# Nanobody substitutions at the surface of an anti-sigma factor antagonist

## The starting interface

The starting design was a 116-residue nanobody that set all three CDR loops against a largely helical, arginine-rich face of an anti-sigma factor antagonist from Arsenicicoccus piscis. All structures and binding effects described here were computed, and none was measured.

Target sequence: MKLQITTADHEHLAVLAVTGEIDIATSTQLRQAIDEVVRAGAIDVVLDLRQVTFMDSSGLSVVVGRLKMLRRVDGRLSVVGADAKIRRIFEVTGLDQVVPLYDTVEEVPELGGHRPAPASRAGRDAGLIVEP

Starting nanobody: EVKLVESGGGLVQPGGSLRLSCAASGSISDFLFIGWYRQTPGKQRDLVADITDDGITDYGDSVKGRFTISRDNTKNTVYLQMNSLKPEDTAVYYCYGLDERARKYWGQGTQVTVSS

Predicted complex (target, then binder):
Amino acid sequence: MKLQITTADHEHLAVLAVTGEIDIATSTQLRQAIDEVVRAGAIDVVLDLRQVTFMDSSGLSVVVGRLKMLRRVDGRLSVVGADAKIRRIFEVTGLDQVVPLYDTVEEVPELGGHRPAPASRAGRDAGLIVEP
Amino acid sequence: EVKLVESGGGLVQPGGSLRLSCAASGSISDFLFIGWYRQTPGKQRDLVADITDDGITDYGDSVKGRFTISRDNTKNTVYLQMNSLKPEDTAVYYCYGLDERARKYWGQGTQVTVSS
Repeated sequence: MKLQITTADHEHLAVLAVTGEIDIATSTQLRQAIDEVVRAGAIDVVLDLRQVTFMDSSGLSVVVGRLKMLRRVDGRLSVVGADAKIRRIFEVTGLDQVVPLYDTVEEVPELGGHRPAPASRAGRDAGLIVEP
Repeated sequence: EVKLVESGGGLVQPGGSLRLSCAASGSISDFLFIGWYRQTPGKQRDLVADITDDGITDYGDSVKGRFTISRDNTKNTVYLQMNSLKPEDTAVYYCYGLDERARKYWGQGTQVTVSS
């Protein structure tokens, strides 16, 4: 029923920590929170879903719509911390193919050409990998 | 480079109406957000209303049901219809846009004064 969203900056990332259920009654709140950080200049947005217990098609529609918006400004929308149930919802719908899923905020690579090599794991053990 | 120019501000009595216009010197169809903020002296600018690139409108809580935002992409113009105006609506109203290159644009502002 209740959705709580808190926003924090993590280096270049705008991180939205979401708690509760994302459904038809709450999905507008999620969209508005994303749009607020984008209006403020964020183009690299992370949804932290560690404390999200449910997500339906209305929530997925918000994710798709905001992904499209961010792609227009060469930004991105990433997800961290989704548990197995929430991750499966992304997988069943194919959204995991276009929205990167990570375990932690520290695993999110830098936007704009500083990306970890696919085979590199050293940075994940000690933090982020930033490659020129 | 796009420039935003507001018009339509002025003095109006409580309960009255005004329509603001924001003319852009270039295309606004590519903006992620375009709309209006307002500012009273000594306070931060507050969102009044805007339109996203996919057509979703948002309104500030204090203006919902009284204000309506619209745009005409062929004229590169955004409108704010303000009805049932209150003294609390007195502010400088700024046209605002965020384009697809993440560049922010602000108009010069137009004064709206609601007073007897």

Numbering runs sequentially along each chain and follows no antibody scheme. Acidic binder residues paired with the target's Arg31, Arg39, Arg66 and Arg72, while hydrophobic ones lay against its Val38, Met69 and Val73. Substitutions always refer to the binder, and each variant was compared with its parent sequence, the best design up to that point.

## CDR3 and CDR2

The first variant combined L98Y and K104S in CDR3. Leu98 had rested on the target's Val38, and Lys104 had grazed Arg39, Ala40 and Gly41. The pair was predicted to reduce affinity sharply. No reliable complex emerged, and this variant alone could not show which change was responsible.

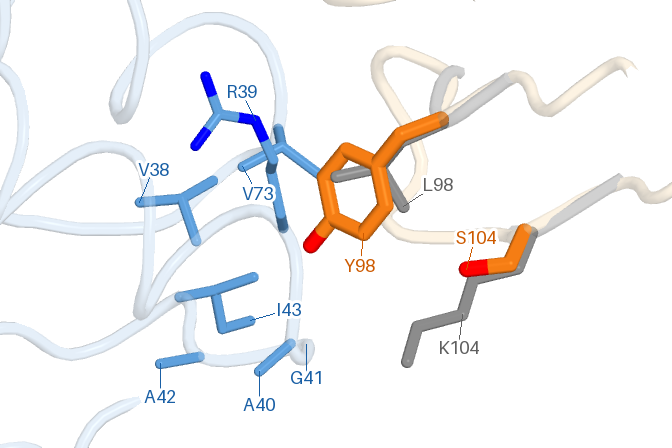
L98Y and K104S overlaid on the parent pose near target Val38 to Ile43, with old side chains gray, new ones orange and target residues blue. In every panel, a dashed line is a polar contact in that particular model; the text follows the consensus of the predictions, so the two can differ.

I56S in CDR2 was paired with R101G in CDR3. Ile56 had leaned on the target's Arg31, and Arg101 had brushed Val73. The predicted effect was to reduce binding. Ser56 still met Arg31, Gly101 made no stable contact, and the binder's Glu100 gained packing against Arg72. A smaller surface at position 56 or a floppier CDR3 could have been the cause.

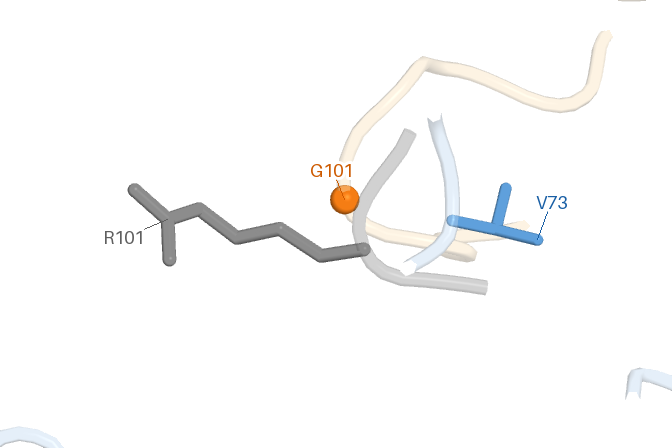
R101G beside target Val73.

D54Q and Y96W altered a CDR2 aspartate salt-bridged to the target's Arg66 and a CDR3 tyrosine hydrogen-bonded to the Arg39 backbone. In the model, this variant engaged the target about as strongly as the parent sequence, which was retained. Gln54 only skimmed Gly65, Arg66 and Lys68, while Trp96 lay against Arg39. Either both polar bonds were dispensable or the new packing offset their loss.

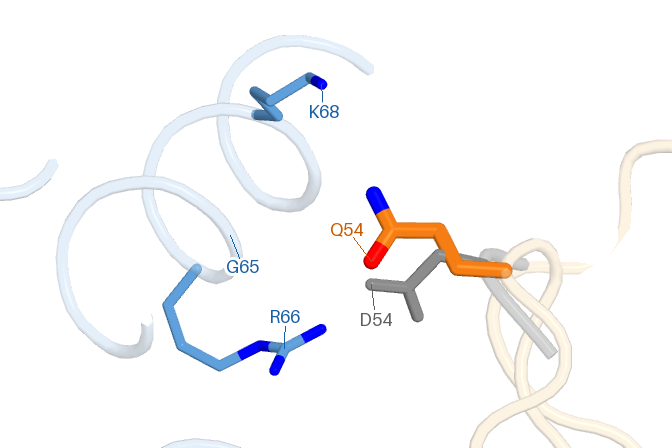
D54Q near target Gly65, Arg66 and Lys68.

K104S alone replaced the lysine at the edge of the target's Arg39, Ala40 and Gly41. It was predicted to lower affinity greatly, and the binder found no dependable pose. This substitution was thus enough to account for the first variant's result, although the lysine's faint contacts did not explain so large an effect.

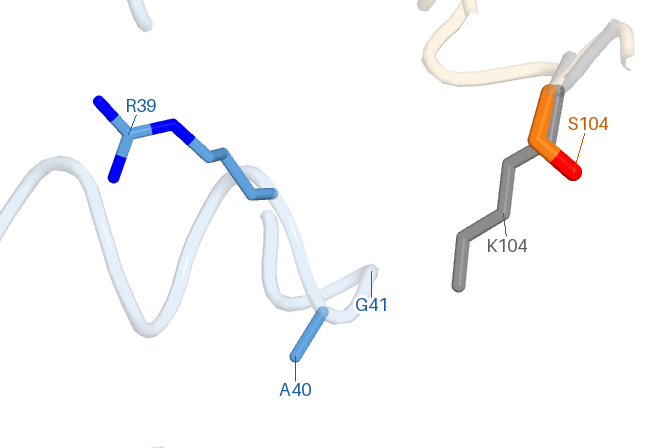
K104S overlaid on the parent pose by target Arg39, Ala40 and Gly41.

## Around the target's Arg72 and Met69

D30Y in CDR1 and E100W in CDR3 exchanged two acids for aromatics. Both acids had formed salt bridges with the target's Arg72, and Asp30 had also made a backbone hydrogen bond to it. The computed result was much weaker binding, with no trustworthy placement. Lost charge pairing was a plausible cause, as was added bulk.

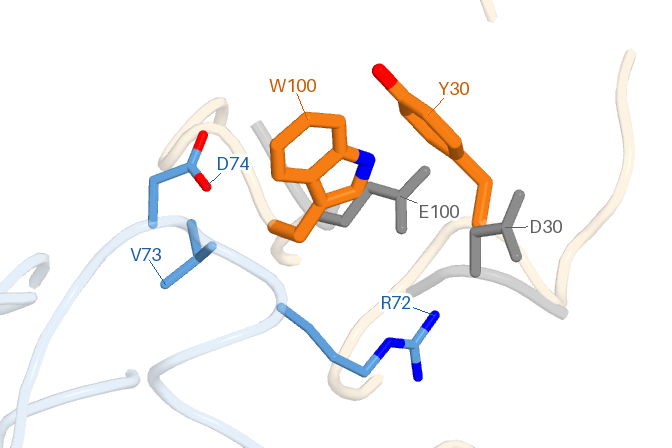
D30Y and E100W overlaid on the parent pose near target Arg72, Val73 and Asp74.

E100S and K104A shortened the glutamate paired with the target's Arg72 and the lysine bordering Arg39 to Gly41. The modelled variant engaged the target far less strongly than its parent and lacked a credible pose. Since shortening Lys104 had already proved costly by itself, the result said little about Glu100.

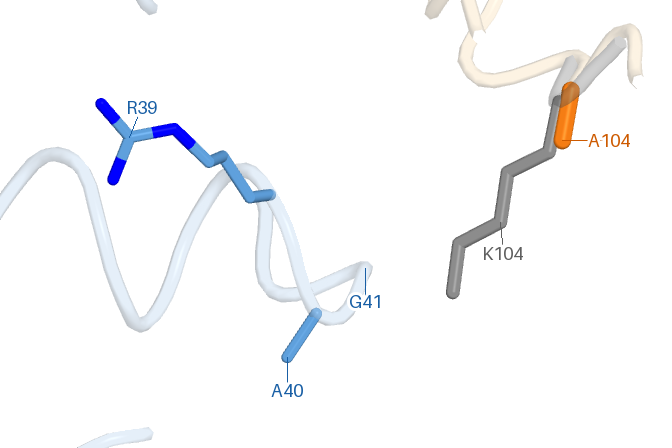
K104A overlaid on the parent pose by target Arg39, Ala40 and Gly41.

L32A trimmed the CDR1 leucine seated on the target's Met69 and Val73. This was predicted to reduce affinity severely, and no well-defined complex remained. A methyl group probably could not fill the hydrophobic patch that leucine had covered.

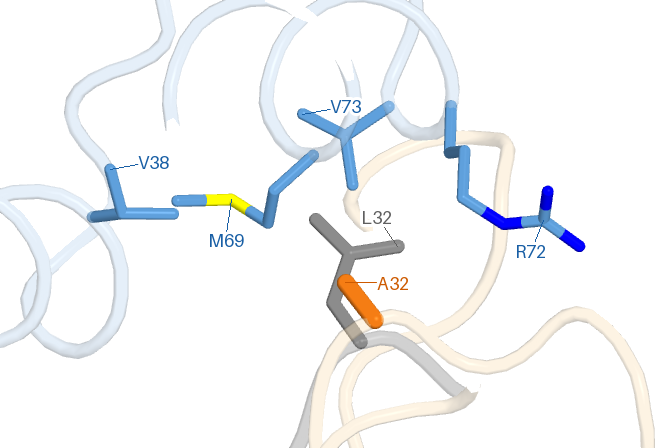
L32A among target Val38, Met69, Arg72 and Val73.

D30W and F33I changed two CDR1 residues. Asp30 had paired with the target's Arg72, and Phe33 had spread across Asp35, Val38, Arg39 and Met69. Their predicted effect was a large loss of binding, with the pose left uncertain. Isoleucine lacks the broad, flat face of phenylalanine, but its effect could not be separated from the loss of the acid.

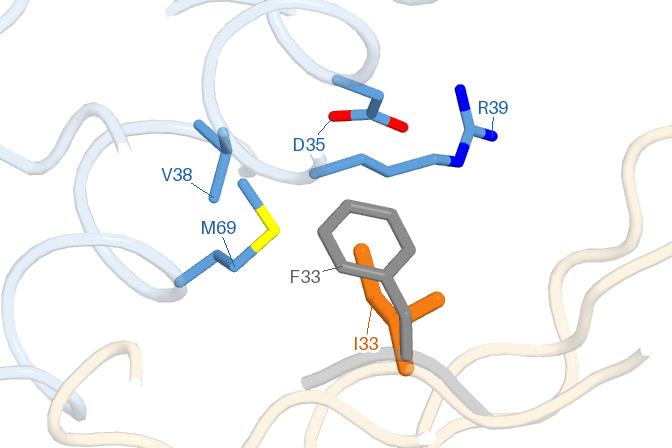
F33I overlaid on the parent pose by target Asp35, Val38, Arg39 and Met69.

## Around the target's Arg66 and Arg39

D54Y and R101K replaced the acid paired with the target's Arg66 and the arginine grazing Val73. In the prediction, this variant bound far less strongly than its parent and had no reliable orientation. Glutamine had been tolerated at position 54 alongside Y96W, so tyrosine's bulk or the loss of Arg101 seemed a likelier cause than the missing charge alone.

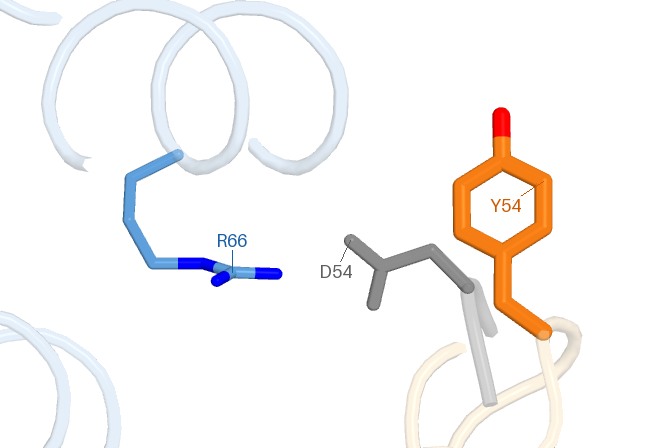
D54Y overlaid on the parent pose beside target Arg66.

D50N and D53S neutralized two CDR2 acids. Asp50 had formed a salt bridge with the target's Arg39, while Asp53 had both lain against and paired with Arg72. Together they were predicted to reduce affinity steeply, and no convincing complex formed. Neutral side chains can hydrogen-bond to arginine but cannot offset its charge, so either lost ion pair may have mattered.

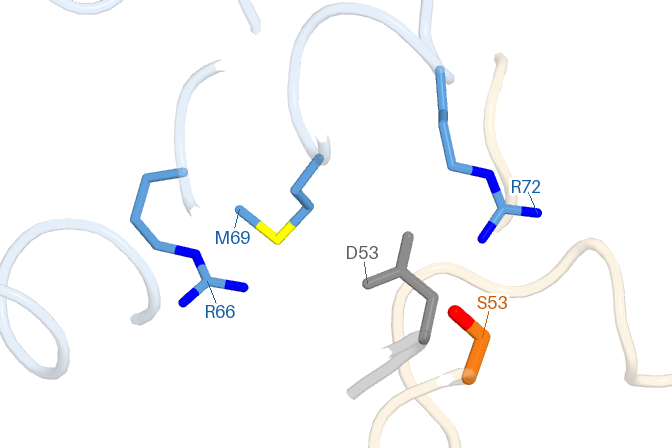
D53S overlaid on the parent pose near target Arg66, Met69 and Arg72.

Y96G removed the side chain of the tyrosine that had bonded to the target's Arg39 backbone. The computed effect was to weaken binding greatly, leaving the pose unresolved. Because the variant carrying tryptophan here had held level, the position probably needed a large ring, for packing or to support the fold, more than it needed a hydroxyl.

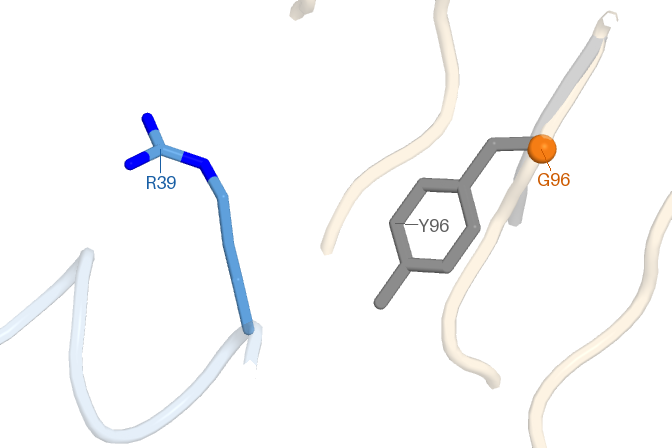
Y96G overlaid on the parent pose beside target Arg39.

F33R and R101L altered the ring lying across the target's Asp35, Val38, Arg39 and Met69, and the arginine near Val73. The modelled variant engaged the target much more weakly than its parent, without a settled pose. Arg33 would have brought positive charge close to Arg39 and onto a partly hydrophobic surface, though R101L may also have contributed.

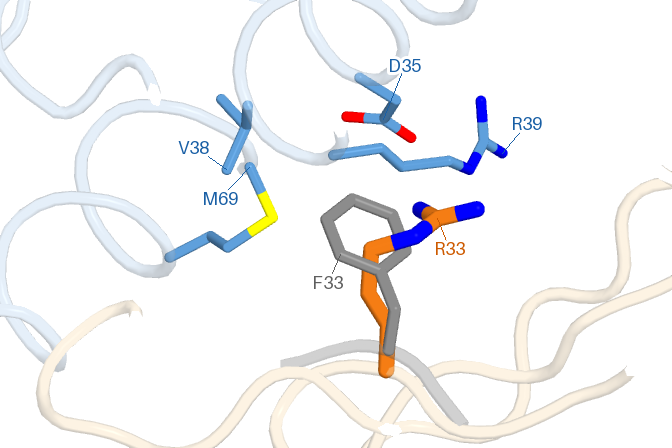
F33R overlaid on the parent pose by target Asp35, Val38, Arg39 and Met69.

## The Arg31 contact and the CDR3 flank

I56F was combined with R103N. Ile56 had rested on the target's Arg31, whereas Arg103 in CDR3 had no persistent contact. The pair was predicted to enhance affinity greatly and became the new parent sequence. Phe56 lay against Arg31, and Asn103 remained clear of the target. An aromatic ring can offer arginine broad packing and cation–π attraction, and shedding a positive charge might also have helped against this basic face.

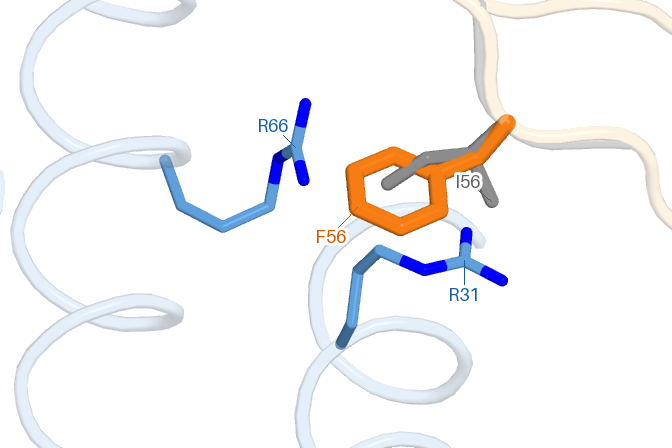
I56F near target Arg31 and Arg66, with the earlier binder overlaid on the new pose.

F56S then replaced the ring on the target's Arg31 with a small polar group. The predicted effect was a large drop in binding, so Phe56 stayed. Ser56 still touched Arg31, and the binder's Ser29 gained a backbone hydrogen bond to Arg72. With Asn103 held constant, this showed that position 56 mattered in its own right, probably through the surface it presented to the arginine.

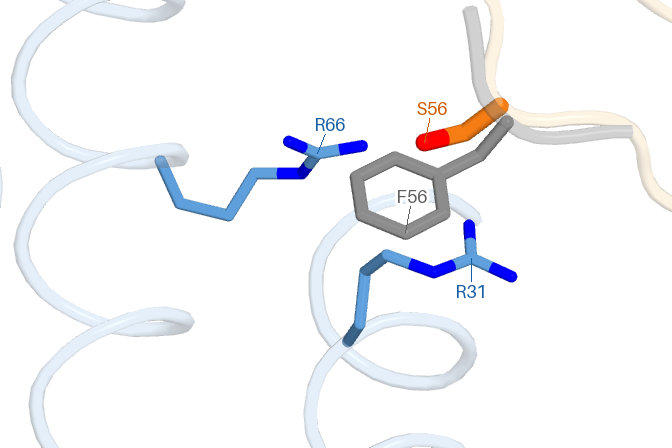
F56S near target Arg31 and Arg66.

L98Y was made alone, at a leucine that in this parent only grazed the target's Val38. In the model, the variant engaged the target more strongly and became the parent sequence. Tyr98 lightly touched Val38, Arg39, Gly41, Ile43 and Val73, and the binder's Glu100 gained packing against Arg72. The wider reach of the ring may explain the gain, which supported the view that K104S had driven the first variant's loss.

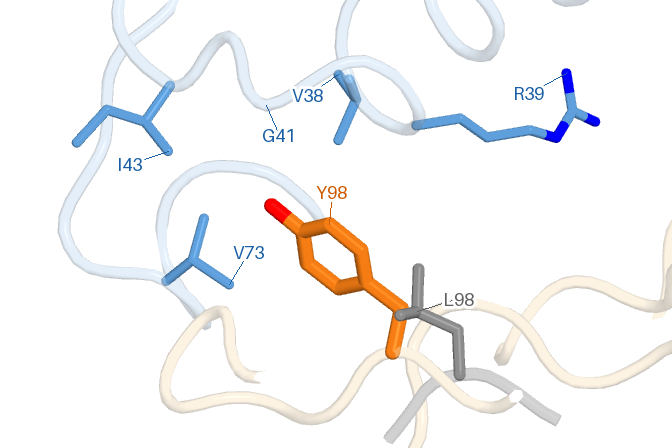
L98Y among target Val38, Arg39, Gly41, Ile43 and Val73.

A102Y enlarged a CDR3 alanine that had just reached the target's Val73 and Arg115. It was predicted to reduce affinity and was not kept. Tyr102 lay against Gly41, Ile43 and Val73 and hydrogen-bonded to the backbone of Ala42 and Ile43. However, the pose shifted and the binder's Glu100 lost its packing on Arg72, suggesting that the ring was accommodated at the expense of the overall fit.

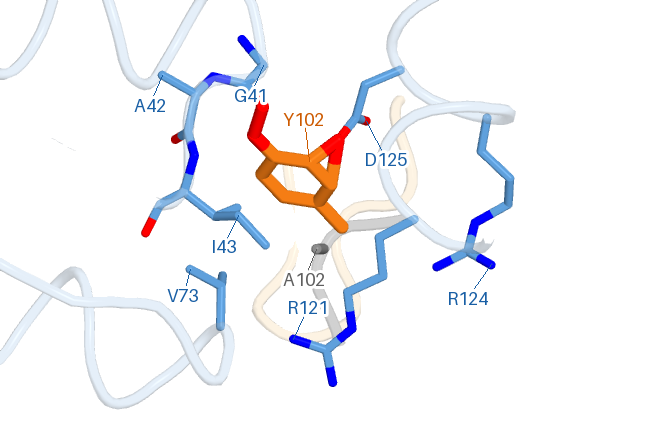
A102Y by target Gly41, Ala42, Ile43 and Val73.

## What the target wants from a binder

The best design carried I56F, L98Y and R103N. Its interface was modelled with confidence, and it was predicted to bind far better than the starting design.

Final nanobody: EVKLVESGGGLVQPGGSLRLSCAASGSISDFLFIGWYRQTPGKQRDLVADITDDGFTDYGDSVKGRFTISRDNTKNTVYLQMNSLKPEDTAVYYCYGYDERANKYWGQGTQVTVSS

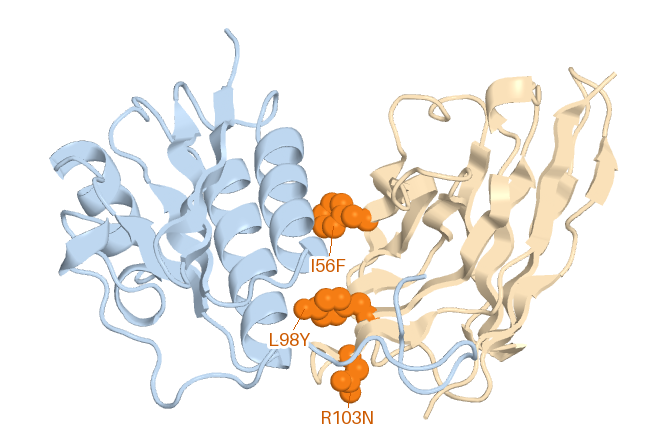
The final complex, with the target pale blue, the binder pale orange and side chains differing from the start as orange spheres.

The predictions favored hydrophobic packing surrounded by acids matched to the target's arginines. The clearest single-position preferences were leucine over alanine at 32, against the target's Met69 and Val73; phenylalanine over serine at 56, against Arg31; and tyrosine over leucine at 98, near Val38. They also favored a large aromatic at 96 and lysine at 104, which in the final model hydrogen-bonded to the Arg39 backbone.

The binder's Phe33 covered Asp35, Val38 and Arg39. Its Asp50 and Asp58 paired with Arg39, Asp58 also with Arg31, Asp54 with Arg66, and Asp53 and Glu100 with Arg72, to which Asp30 made a backbone hydrogen bond. Evidence for these positions was less direct, since Asp58 was never varied and the others changed only in double variants. Among those, only the one with glutamine at 54 held level.

The predictions argued against shrinking positions 32, 56, 96 or 104, removing acids in pairs, and placing a bulky ring at 102, where added local contacts came with a shifted pose and weaker computed binding.